# Mutating an antibody Fv against a Myxococcia zinc-finger protein

The target was a zinc-finger domain-containing protein from Myxococcia, possibly a single domain of it.

Target sequence: MMRLRDEQVRSLLNASRETRDVEIDCDDFLSLMAEYAEVRAEGRAVPEGLEKACAHERLCASCREELAALVEIVSGARR

Starting Fv: VH: QVQLQESGAEVMKPGASVKISCKATGYTFTIFYTEWVKQRPGHGLEWIGEISPNNGKPYYNEKFKGKATFTADTSSNTAYMQLSSLTSEDSAVYYCARSYVVMDYWGQGTTLTVSS VL: DIELTQSPATLSVTPGDSVSLSCRASQSIDKYLHWYQQKSHESPRLLIKYASRLESGIPSRFSGSGSGTDFTLSINSVETEDFGMYFCQQSEQLPFTFGGGTKLEIK

Folding the sequences together gives this model.
Amino acid sequence: MMRLRDEQVRSLLNASRETRDVEIDCDDFLSLMAEYAEVRAEGRAVPEGLEKACAHERLCASCREELAALVEIVSGARR
Amino acid sequence: QVQLQESGAEVMKPGASVKISCKATGYTFTIFYTEWVKQRPGHGLEWIGEISPNNGKPYYNEKFKGKATFTADTSSNTAYMQLSSLTSEDSAVYYCARSYVVMDYWGQGTTLTVSS
Amino acid sequence: DIELTQSPATLSVTPGDSVSLSCRASQSIDKYLHWYQQKSHESPRLLIKYASRLESGIPSRFSGSGSGTDFTLSINSVETEDFGMYFCQQSEQLPFTFGGGTKLEIK
């Protein structure tokens, strides 16, 4: 019987933890989007409470598109 | 006027490291991602990765993990890419670009030549 | 990684011709496909974003269409300034990827 080595177990646990820690779904992102858009539009550092929103926009094209549109409106930047 | 100005061409030996800079002007640096792209003749364009401007967190294409390291200095509106352990495969033109969700403005490119 | 296949690799045309360039994705990327032009010794220039939205400052002879896996860049009445390389790029998921390019050259 083959046993997983300690590093293999640690790697699997880290991967699972990282996924859980940084991923939120699109509905969760939507609930944060207004606040996050203001942070982005002002160019402020991301507060710790919004780190998962920052991570989500990287992983989800539709949410990133919606955020970009909202940031443009909030900032008054020409598209 | 939006502009990204990259540092000048580099000639390097195998095994060395190089740091390419990308200075942003004409826009609020901390709103946009800075993207990095590699171009070799015959290999087209390869996305190296990006750095988030407001939390400094990079994301690397897996192909370039361990090769590229991104940083940004918000006080000088400058993004940096360091390439380590250079080989002839690293000889290319390297672009920075700003991105909302698409790379709408590009730097002029930095030519890196790695030769013995 | 999402592979983008551009065809043809080279397209030889005379100014005034109308042409279409193809980009095919290995899986659906919805509308998250963008087109760039790169002339000799220049940086890439964004032409079309989100498959069909013309970037500000780009001539109206350029247009884009498609969704899912099949995308087309069209140039109506090619001008001499249009010769060069054309790349598609997807942003549906990380890592972002580019097509291999289509060279538009004078016949």

All structures and effects on binding were computed, not measured, and reflect how a structure prediction model scored the interface.

## The CDR3 loops and their neighbors

Trial 1 introduced H:V101S/H:Y105H and scored about level with the starting design, which remained the current lead. (H: and L: mark the antibody's heavy and light chains, target residues have no prefix, and each chain is numbered sequentially.) In CDR-H3, serine lay against target R64 as valine had, while neither side chain at H:105 made a lasting target contact.

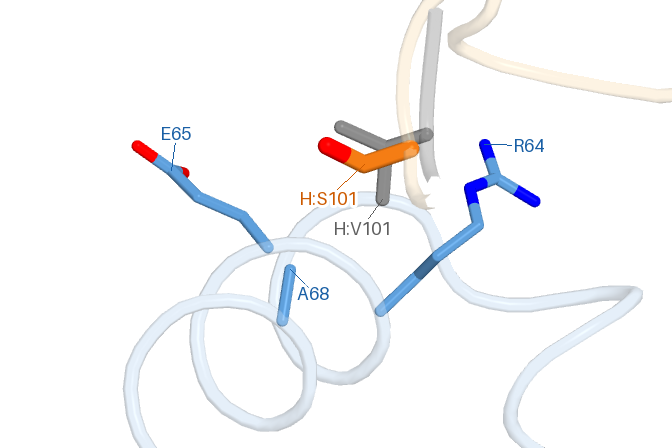
H:V101S, with the old side chain in gray, the new one in orange and target R64, E65 and A68 in blue. These views use one predicted model apiece and draw its polar contacts as dashes; the discussion ignores those that don't recur across predictions.

In trial 2, H:Y59D/L:E92L scored far below the current lead. H:Y59 in CDR-H2 had rested against R58, and L:E92 in CDR-L3 had only grazed A61. The variant could not be placed reliably on the target, and the trial did not separate the loss of the aromatic ring from the loss of the glutamate.

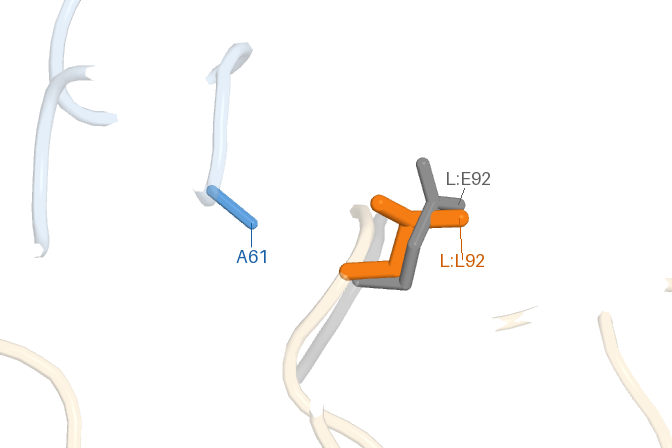
L:E92L near target A61, with the variant laid onto the earlier design's pose.

## CDR-H2 and the light-chain loops

Trial 3, H:S52F/L:Y50F, was predicted to boost binding and became the current lead. The small serine in CDR-H2 had only brushed R58, whereas phenylalanine packed against R40 and C54, both in target helices. In CDR-L2, the ring at L:50 stayed against E65 without its hydroxyl.

Nearby, H:N54 gained a hydrogen bond to the V46 backbone and H:I31 shifted from A41 to E42 and G43. Packing was lost between H:T30 and G43, and between L:L94 and R58. The new ring at H:52 plausibly filled unused space, but neither mutation was tested alone.

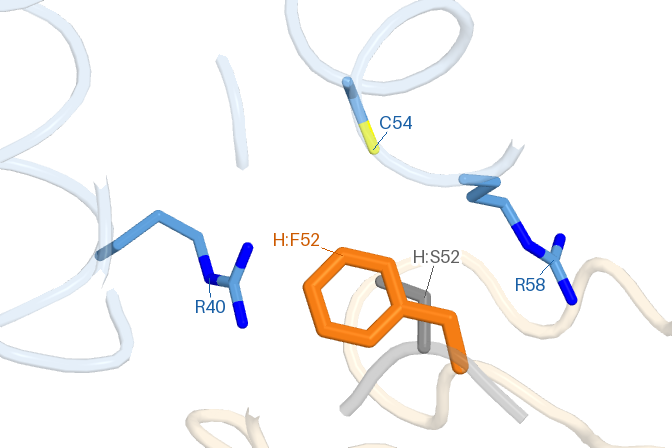
H:S52F with target R40, C54 and R58.

L:E92M, in trial 4, was far inferior by the score and gave no dependable pose. The glutamate's marginal contact with A61 did not explain so large a drop. Both variants with a hydrophobic residue here fared badly, so charge or polarity may have mattered at this edge of the interface.

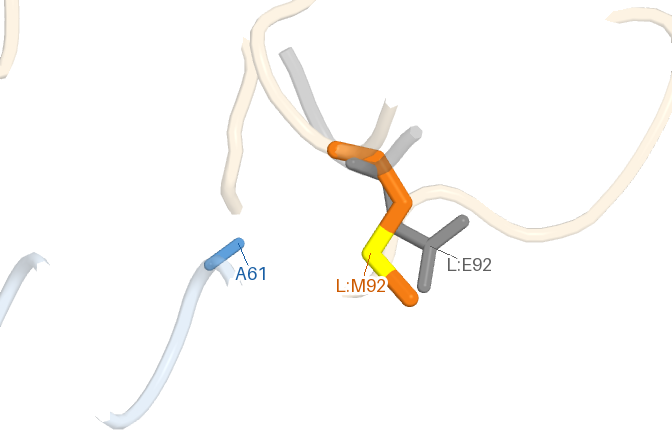
L:E92M beside target A61.

Trial 5 tested L:Y32L, which was expected to reduce affinity sharply. This CDR-L1 tyrosine had covered A61, S62 and E65 and hydrogen-bonded to E65. With leucine, the binding arrangement became uncertain. The helical surface probably suited a broad ring with a polar tip, and leucine offered neither.

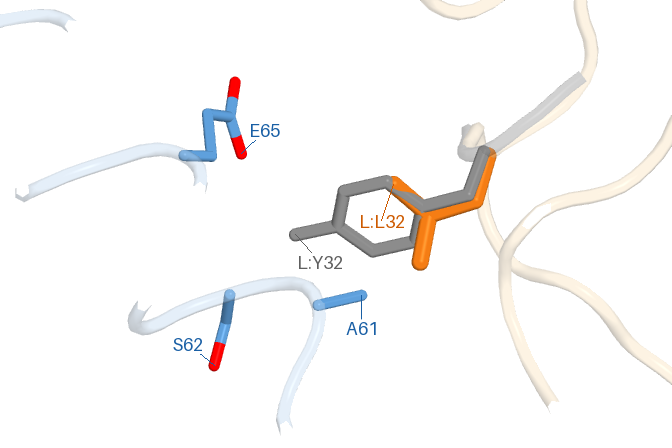
L:Y32L superimposed on the earlier design's pose, with target A61, S62 and E65.

The adjacent mutation L:K31L, in trial 6, scored far below the current lead. Lysine had formed a salt bridge with E65, and the leucine variant had no trustworthy placement. Removing the positive partner of that acidic residue was a likely cause.

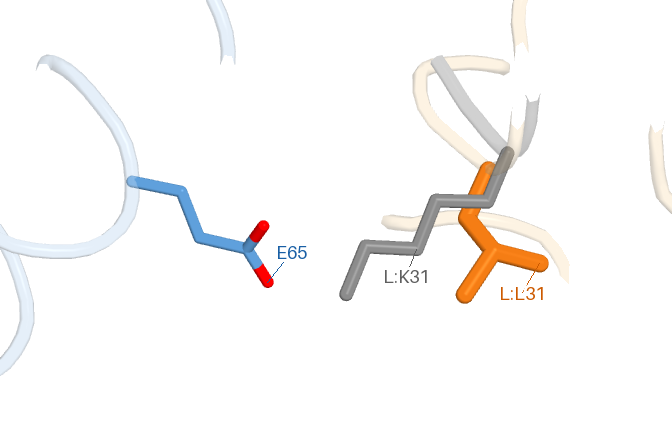
L:K31L next to target E65.

## CDR-H1 and CDR-H3

Trial 7 combined H:T30R/H:Y33E and was predicted to diminish binding greatly. In CDR-H1, H:T30 had hydrogen-bonded to the backbone of loop residue G43, and H:Y33 had lain against E57 and R58. The new complex was too uncertain to assign contacts. Glutamate might have been repelled by E57, or arginine might have crowded the loop, but the effects could not be separated.

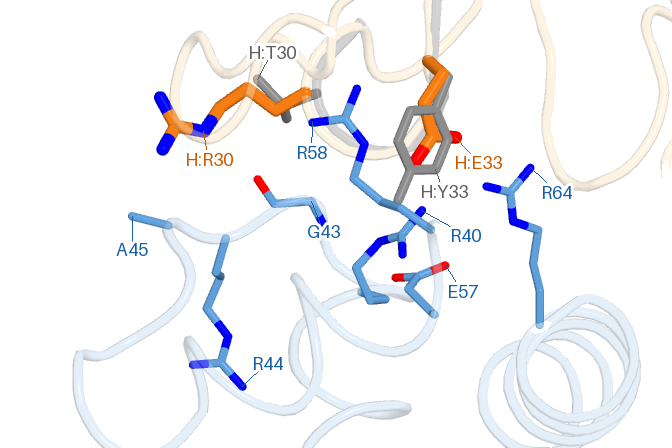
H:T30R/H:Y33E overlaid on the earlier design's pose, with target residues including G43, E57 and R58.

With H:V101T, trial 8 was superior by the score and became the current lead. Threonine packed against R64 just as valine had, so the contacts alone did not explain the gain. It may have helped to keep valine's branched shape while adding a hydroxyl near a charged residue. Serine, with a hydroxyl but no branch, had brought no gain, although it came with a second mutation.

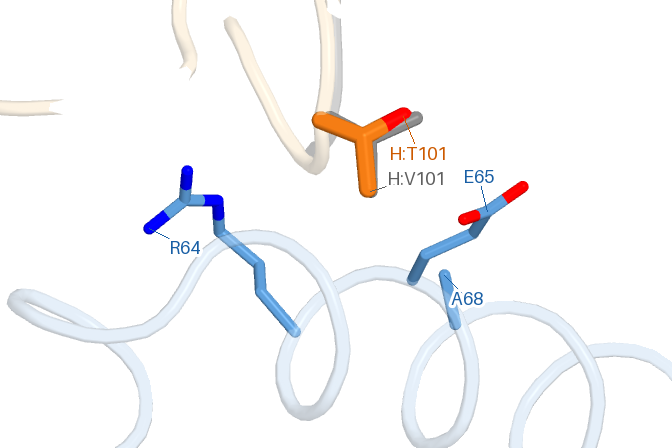
H:V101T with target R64, E65 and A68.

Trial 9, H:Y100L, left predicted binding essentially unchanged and was not carried forward. Tyrosine had packed against R40, L67, A68 and V71. Leucine kept A68 and V71 and reached E72. Elsewhere, H:N54 met A45 and H:Y59 met R58, while contacts of H:I31 with E42, H:Y33 with E57 and H:K57 with R58 dropped away. An aliphatic side chain seemed adequate for this largely nonpolar patch.

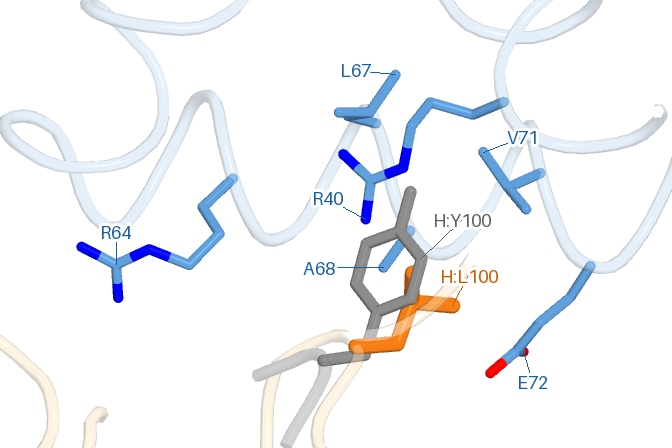
H:Y100L among target R40, R64, L67, A68, V71 and E72.

## The heavy-chain loops around R40, R58 and R64

In trial 10, H:E50S was expected to reduce affinity substantially. The CDR-H2 glutamate had both packed against R58 and formed a salt bridge with it, whereas serine made only a hydrogen bond. H:E35 picked up a salt bridge to R58 and H:N54 settled against A45 and V46, but H:K57 lost its backbone hydrogen bond to R58 and H:I31 left E42. An acid elsewhere apparently could not replace the one at H:50.

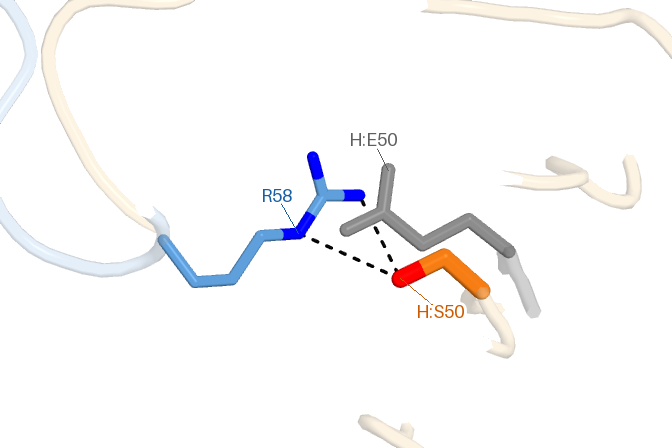
H:E50S facing target R58.

H:Y100S made trial 11 far inferior by the score. The packing against R40, L67, A68 and V71 disappeared, and serine offered only a hydrogen bond from its backbone to R64. The surroundings rearranged: H:I31 traded packing on E42 for R40, and R64 gained contacts with H:Y33 and H:E35 while losing its bond to the L:S91 backbone. Since leucine had been tolerated, the loss of hydrophobic bulk was the likeliest explanation.

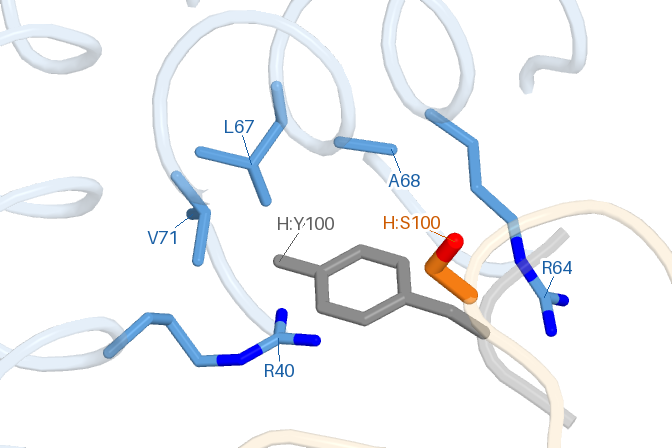
H:Y100S with target R40, R64, L67, A68 and V71.

Trial 12 paired H:I31F/H:N54Q and scored far below the current lead. H:I31 had touched E42 and G43 and bonded to R40 through its own backbone, while H:N54 had hydrogen-bonded to the backbone of R44 and V46. No reliable pose emerged. Both mutations enlarged side chains beside the target loop, and either could have spoiled a close fit.

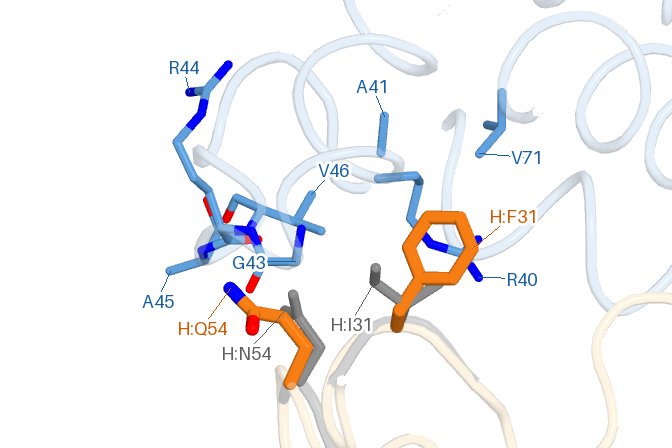
H:I31F/H:N54Q laid onto the earlier design's pose, with target residues including R40, G43, R44 and V46.

For trial 13, H:K57Y was predicted to diminish binding markedly. This CDR-H2 position kept its backbone hydrogen bond to R58, and the differences lay elsewhere. L:Y32 and L:F50 stopped packing against E65, H:I31 left E42, and H:N54 gained A45. The bulky ring may have shifted the Fv enough to loosen the light-chain contacts.

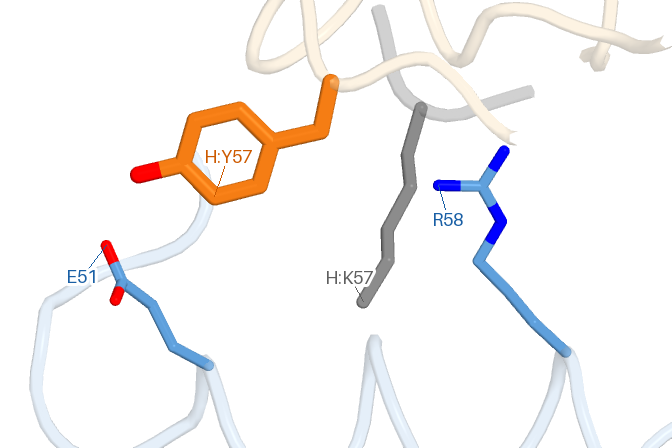
H:K57Y near target E51 and R58.

Trial 14, H:Y100F, was expected to enhance affinity and became the current lead. Phenylalanine retained the packing against R40, L67, A68 and V71 and added R64, although H:I31 lost E42. Together with the leucine and serine results, this suggested that the patch favored a large nonpolar ring, perhaps because tyrosine's hydroxyl was costly to bury.

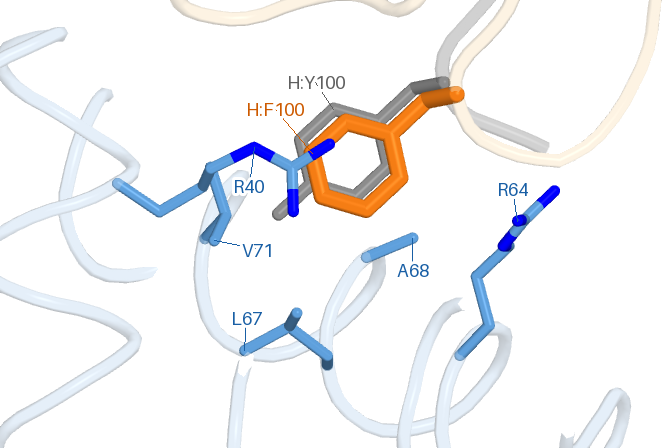
H:Y100F among target R40, R64, L67, A68 and V71.

The charge reversal H:K57D, in trial 15, scored on a par with the current lead and was not kept. Aspartate preserved the backbone hydrogen bond to R58 and added a salt bridge to it. The cost of stripping water from the charges may have offset that pairing. With either charge tolerated, the tyrosine result pointed more toward a problem with aromatic bulk than a need for lysine.

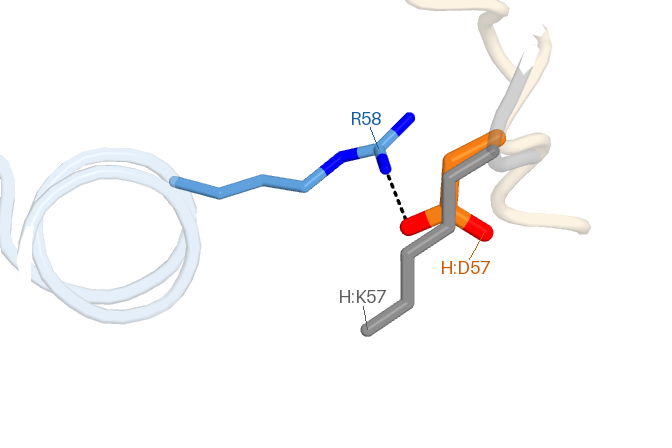
H:K57D beside target R58.

## The whole interface

The best design came from trial 14 and carried H:S52F/H:Y100F/H:V101T/L:Y50F. It scored far above the starting Fv, and its interface was predicted with confidence.

Final Fv: VH: QVQLQESGAEVMKPGASVKISCKATGYTFTIFYTEWVKQRPGHGLEWIGEIFPNNGKPYYNEKFKGKATFTADTSSNTAYMQLSSLTSEDSAVYYCARSFTVMDYWGQGTTLTVSS VL: DIELTQSPATLSVTPGDSVSLSCRASQSIDKYLHWYQQKSHESPRLLIKFASRLESGIPSRFSGSGSGTDFTLSINSVETEDFGMYFCQQSEQLPFTFGGGTKLEIK

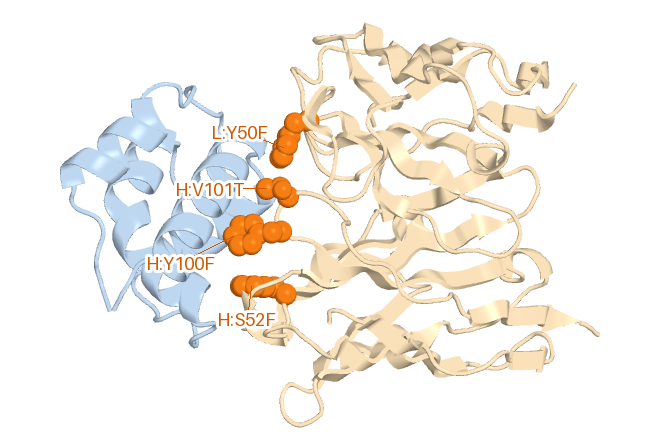
The final complex, with the target in pale blue, the binder in pale orange and side chains that differ from the start as orange spheres.

Against this target, the predictions favored hydrophobic bulk at H:100, facing L67, A68 and V71, with phenylalanine the best of those tried. Beside it, they preferred the small, branched threonine at H:101 against R64. Phenylalanines at H:52, against R40 and C54, and at L:50, against E65, were favored as a pair.

They also favored keeping partners for the target's charges: glutamate at H:50 for R58, and lysine at L:31 with tyrosine at L:32 for E65. H:T30, H:I31 and H:N54 lined the stretch from R40 to V46, and H:Y33 covered E57 and R58, though the support for keeping these came only from paired mutations.

The changes predicted to be worth avoiding were serine at H:50 or H:100, leucine at L:31 or L:32, and tyrosine at H:57, where either lysine or aspartate served. Hydrophobic replacement of L:E92 was also disfavored, even though that residue hardly reached the target.